Mutations in a minibinder against Fanconi anemia core complex-associated protein 24

Target, Fanconi anemia core complex-associated protein 24: MTTKANSPVTAGSIVVPLGHMIGNEKWRGSELAQRLQGKVRLIFEDGLGLVDFHLPNRTCILLISEADLVAGDEFKRRLVRFRNASSLRGIVIVEKTPISDQYYLGVQKLVVLELGMVLLPVANQGEASQLIIQLVREQSRDRGSNPFVGRQRARPAEPAVLQALQRIPGVGRTKALLLLQRFGSIHRLCNADSQELEQAVGQTAAQQIYTFLHS

Starting binder: MARLSAEEAREAFDDQLEILYRVASRTGGTGSPEFVRRMFRAIRELAREREELLEELERIERRRRRR

None of these binders was made or assayed; all structures and effects on binding are computed predictions.

1. R44K+L46Y scored about level with the starting binder, which remained the best design so far. In the binder's second helix, K44 still lay against target C190 but lacked the arginine's hydrogen bond to the backbone of target L213. Y46 only grazed target Q108 and V112, whereas the leucine had packed against Q108. A new hydrogen bond from binder R37 to target S215 may have offset these losses.

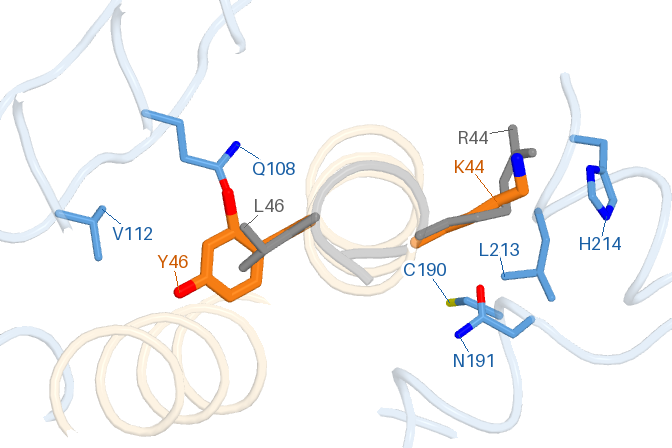
R44K+L46Y near target Q108, V112, C190 and L213, with old side chains in gray, new ones in orange and target residues in blue. Here and below, any dashes link polar atoms that lie close in one sampled model; the discussion ignores those that don't recur across predictions.

2. V36K+R37A left predicted binding essentially unchanged and was not kept. These second-helix positions had rested on target R167 and F212, respectively. In the shifted pose, K36 found no stable partner and A37 merely brushed target S215. Binder F13 and Y21 gained contacts with target V112 and A164, which may have compensated.

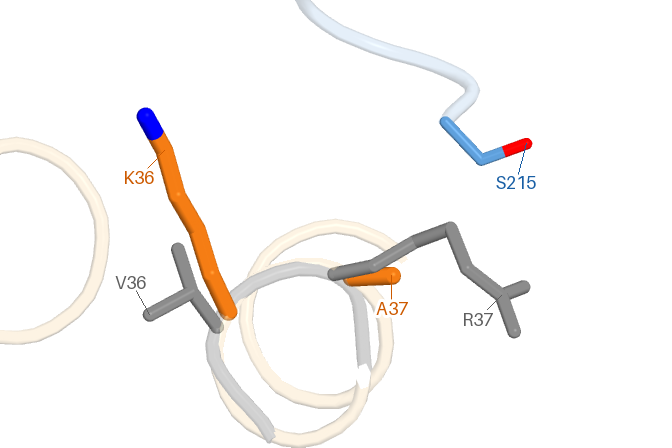
V36K+R37A near target S215, with the old binder superimposed on the new pose.

3. A2Y+R37T was predicted to impair binding and was dropped. A2, in the binder's N-terminal loop, had only skimmed target E114, while R37 had packed against target F212. The variant could not be placed reliably on the target, so there were no new contacts to explain the loss.

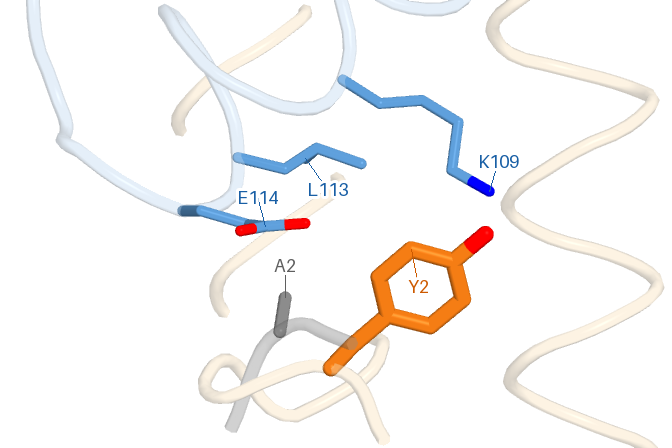
A2Y near target K109, L113 and E114, with the variant superimposed on the earlier pose.

4. P33V+F40W gave a large predicted gain and became the best design so far. In the second helix, F40 had occupied a hydrophobic pocket formed by target A164, I168, I186, C190, F212 and L213. W40 kept those contacts, reached target L165 and hydrogen-bonded to the backbone of target A164. Binder position 33 stayed at the fringe, near target F212. The larger indole ring and its NH donor offered a plausible explanation, although neither mutation was tried alone.

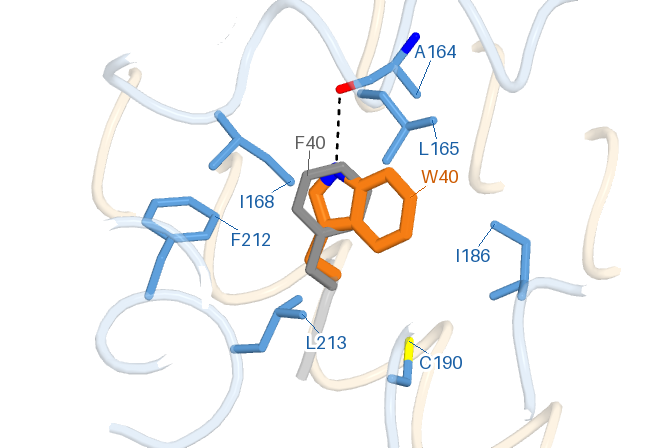
F40W among target A164, L165, I168, I186, C190, F212 and L213.

5. Y21E+R38Y scored far below the best design so far. In the first helix, Y21 had covered target A160, V161, A164 and I186; E21 instead hydrogen-bonded to target I186 and H187. In the second helix, Y38 exchanged the arginine's salt bridge with target E127 for a hydrogen bond to the backbone of target P121. The binder shifted, and its W40 lost the bond to target A164, suggesting that the new polar contacts came at a cost elsewhere.

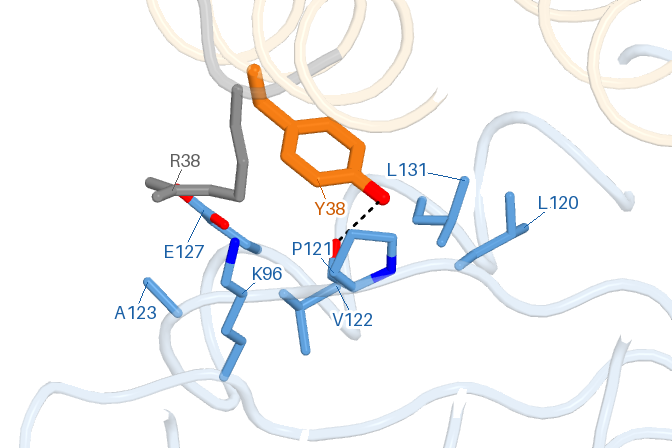
R38Y beside target P121, V122, E127 and L131.

6. Y21E+A47G was a much poorer predicted binder. E21 again left the tyrosine's nonpolar patch for target H187, and binder S25 lost contact with target Q163 and A164. In the second helix, G47 retained little of the alanine's packing against target H187. Glycine also tends to destabilize helices, so either mutation could have contributed.

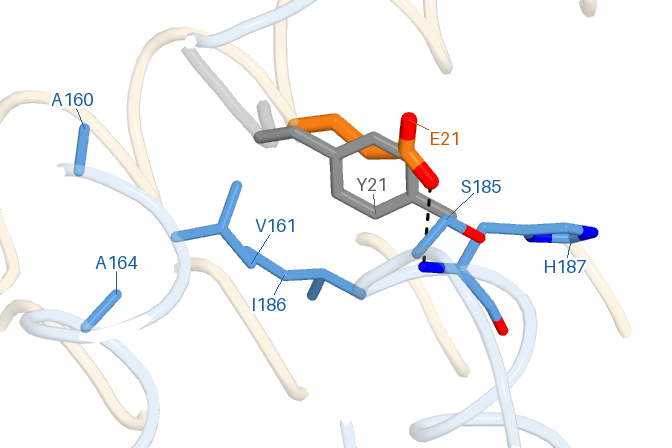
Y21E near target A160, V161, A164, I186 and H187.

7. With R38A+R44L, the modelled interface deteriorated sharply. A38 could not form the salt bridge to target E127. R44 had contacted target C190 and H214 and bonded to the L213 backbone, whereas L44 lay against target I168 and F212 in a shifted pose. Removing both arginines' polar contacts may have let the second helix slip.

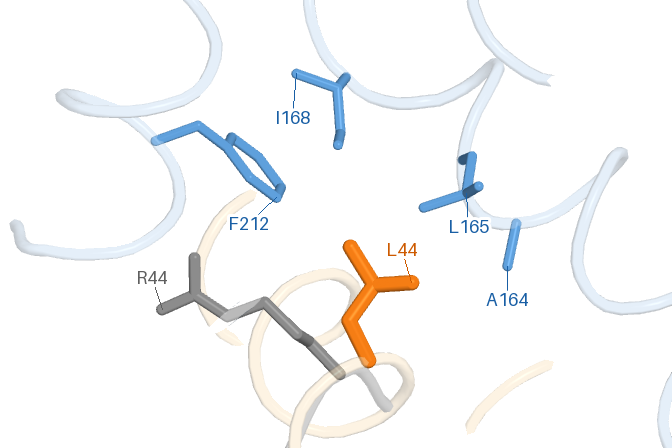
R44L near target I168 and F212, with the old binder superimposed on the new pose.

8. S25I+R37A produced a large predicted loss, and no dependable pose emerged. S25, late in the first helix, had fitted against target Q163 and A164, with its backbone bonded to target R167. Binder R37 had contacted target F212 and S215. Since R37A had been tolerated in variant 2, crowding by isoleucine was a reasonable suspect, though that earlier binder lacked P33V+F40W.

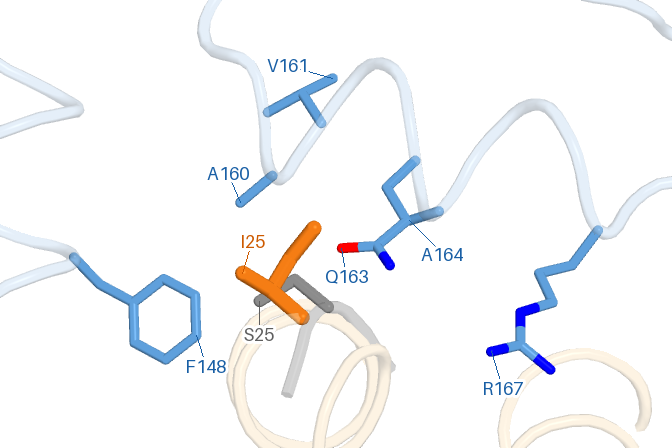
S25I near target A160, Q163, A164 and R167.

9. S25E+R37A was predicted to impair binding severely. The model again gave no trustworthy placement, leaving the new contacts unknown. Glutamate, like isoleucine, may have been too large for the serine's place beside target Q163 and A164. However, both variants also removed the binder's R37 side chain, which could have been the common cause.

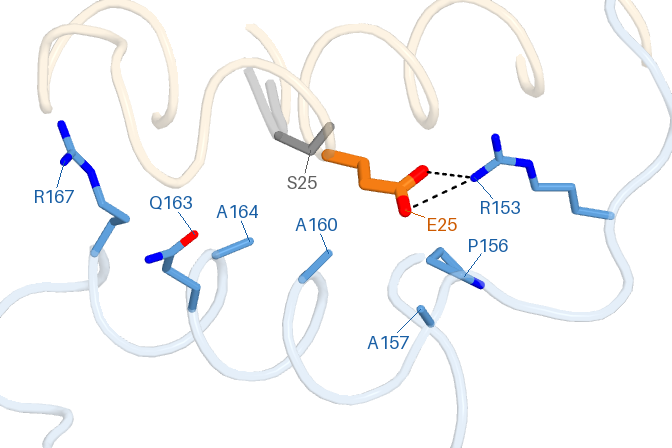
S25E near target R153, A160, Q163, A164 and R167.

10. R44S+E51W scored below the best design so far. S44 still touched target C190 but no longer reached target H214 or the L213 backbone. Farther along the second helix, W51 lay against target H187 as the glutamate had, so its bulk brought no new partner. Lost packing of binder F13 against target L113, and of binder R38 against target E127, may also have contributed.

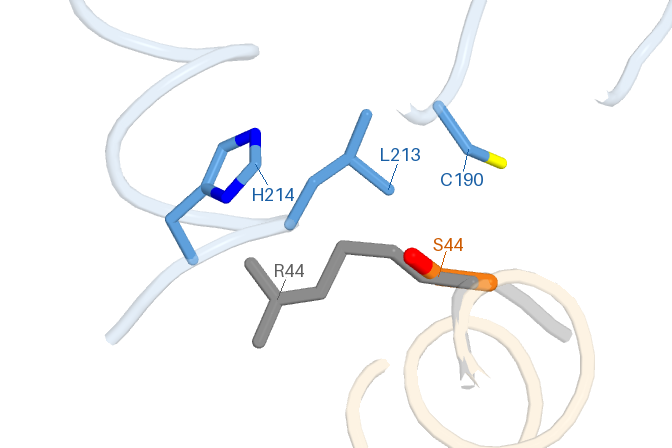
R44S beside target C190, L213 and H214.

11. A12F+E45L made a far poorer predicted binder, whose position on the target was uncertain. In the first helix, A12 had lightly touched target V112 and L113, where a phenyl ring may not have fitted. In the second, leucine removed the charge with which E45 had paired with target K96. It also removed a like charge near target D101, but any benefit from that did not show.

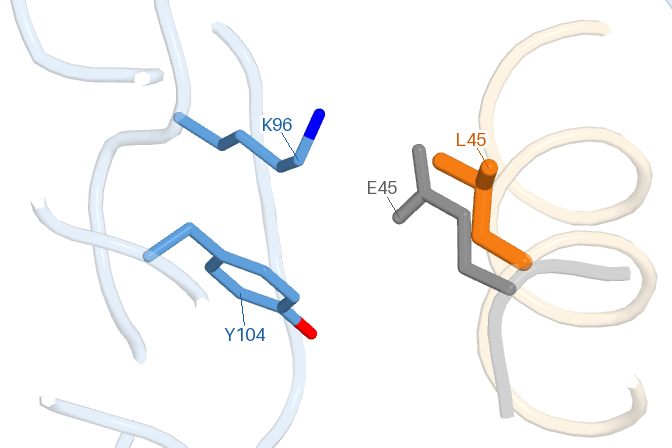
E45L near target K96 and Y104.

12. A12F+S25V led to a large predicted loss. Both mutations enlarged small first-helix residues, one facing target V112 and L113 and the other target Q163 and A164. Crowding would fit the other variants carrying F12 or a larger residue at binder position 25, but there was no reliable pose to confirm it.

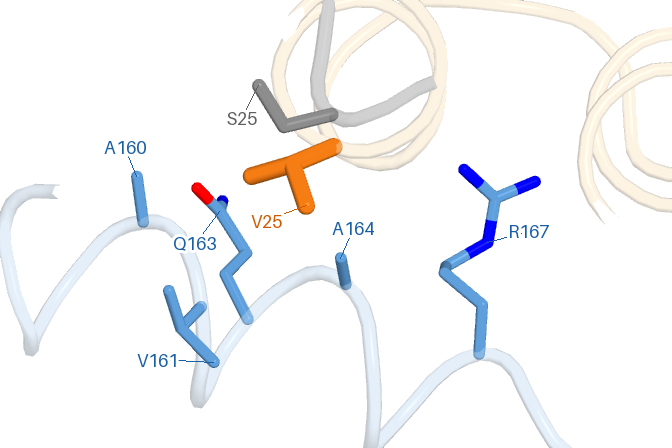
S25V near target A160, V161, Q163, A164 and R167.

13. With I19K+R41L, the modelled interface deteriorated greatly, and no convincing binding arrangement remained. In the first helix, I19 had packed against target V118; in the second, R41 had hydrogen-bonded to the backbone of target S215. The mutations put a charge at a hydrophobic contact and removed a side-chain hydrogen-bond donor, either of which could have been costly.

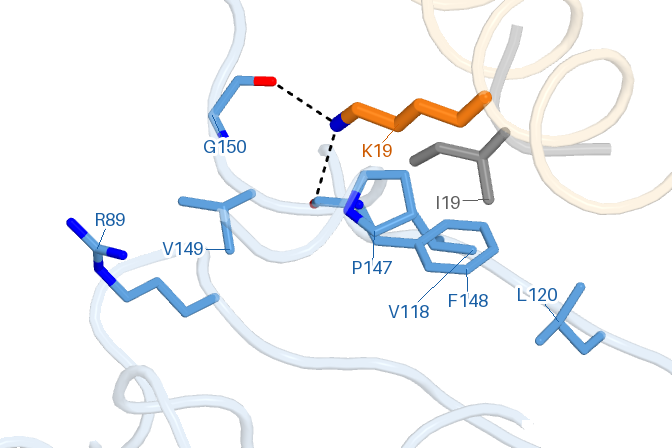
I19K near target R89, V118, L120 and F148.

14. D15E+Q16A was predicted to improve binding and was carried forward. In the first helix, D15 had lacked a steady partner, but the longer E15 formed a salt bridge with target R89 and lay against target V118. A16 gave up the glutamine's contact with target V112 and its bond to the target L119 backbone. The pose shifted, bringing binder L4 onto target G116 and binder I19 onto target L120. The extra reach at position 15, the reduced bulk at 16, or both may have helped.

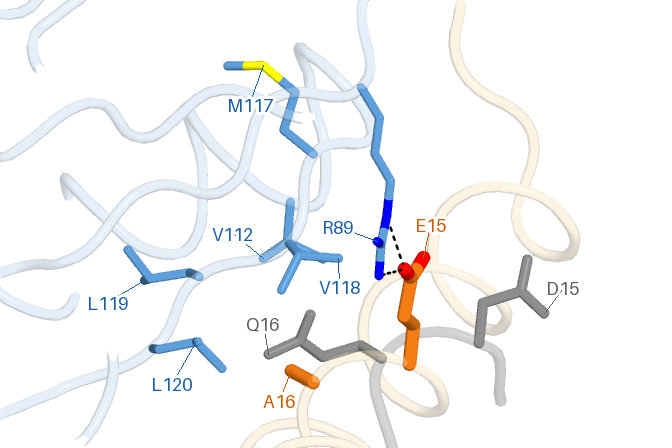
D15E+Q16A near target R89, V112, V118, L119 and L120.

15. A12V+T27V scored above the best design so far and replaced it. V12 packed against target V112, G116, M117 and V118, which the alanine had only brushed, suggesting that a modest increase in size filled a gap. In the loop between the helices, T27 had scarcely reached target R167; V27 bonded to it through the backbone and lay against target Q134. Binder A24 and S32 also gained hydrogen bonds to target R167, and binder E49 paired with target K96. The two mutations' contributions could not be separated.

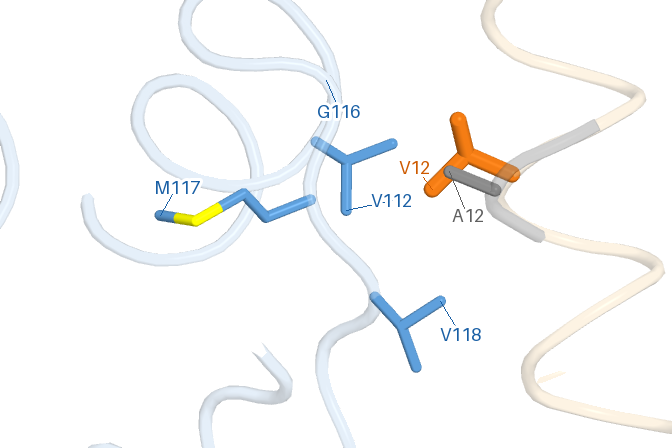
A12V beside target V112, G116, M117 and V118.

16. R38Y+R48E brought no clear predicted gain or loss and was not retained. Y38 again traded the salt bridge with target E127 for a bond to the target P121 backbone. In the second helix, R48 had hardly touched target N191, whereas E48 hydrogen-bonded to both it and target H187. These bonds may have balanced the losses, which included those from binder A24 and S32 to target R167.

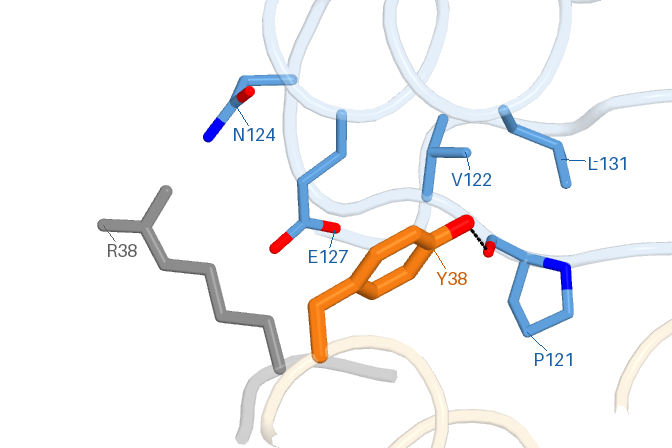
R38Y near target P121, V122, N124, E127 and L131.

17. Y21E+W40F scored on a par with the best design so far, which stayed in place. E21 lost target A160, V161 and A164 but kept I186 and bonded to the H187 backbone. F40 remained in the pocket, without the bond to target A164 or the contact with target F212. Given variants 4 to 6, a loss might have been expected. New contacts from binder R3, I19 and L20 to target L113, L135 and P121 may have compensated, but the contacts did not fully explain this tolerance.

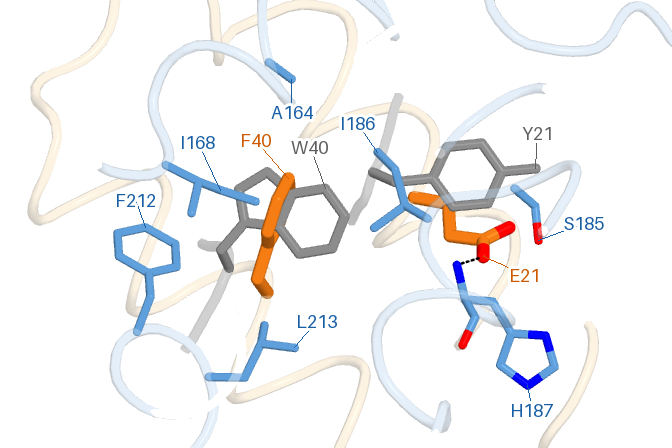
Y21E+W40F near target A164, I168, I186, H187, F212 and L213.

The best design overall was variant 15, a far better predicted binder than the start, carrying A12V+D15E+Q16A+T27V+P33V+F40W: MARLSAEEAREVFDEALEILYRVASRVGGTGSVEFVRRMWRAIRELAREREELLEELERIERRRRRR

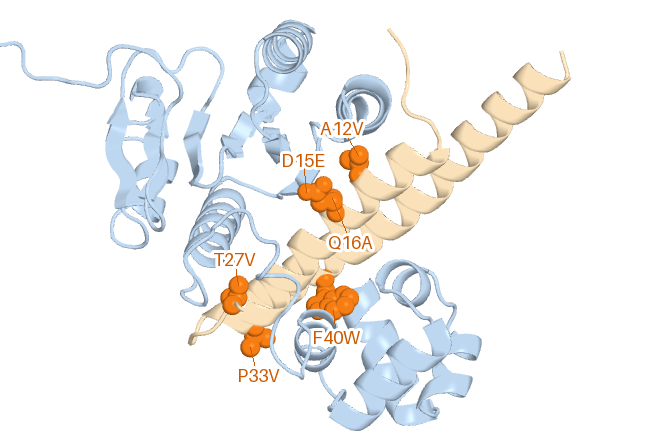
The final complex, with the target in pale blue, the binder in pale orange and side chains that differ from the start as orange spheres.

The predictions favored a large aromatic residue at binder position 40, in the pocket lined by target L165, I168, I186 and L213. Tryptophan added a hydrogen bond to the target backbone and arrived with V33 in the largest gain, although phenylalanine was tolerated in a later combination. Along the first helix, they favored a medium-sized hydrophobic residue at 12 against target V112 and V118, and glutamate at 15 to reach target R89, accompanied by alanine at 16. Nonpolar binder I19 and L20 covered target L120, Y21 and the small S25 lay against the target helix around A164, and V27 met target Q134 and R167.

Charged binder residues surrounded this packing: R22 and R26 paired with target E138, R38 with target E127, and E45 and E49 with target K96. A long, basic side chain appeared to suit binder position 44, near target C190 and L213.

The predictions disfavored variants with phenylalanine at binder position 12, lysine at 19, residues larger than serine at 25, leucine at 41, 44 or 45, serine at 44, or glycine at 47. Y21E, R37A and R38Y each appeared in both neutral and much poorer variants, so their cost seemed to depend on the rest of the binder. Because every variant combined two mutations, all these single-position preferences remained inferences.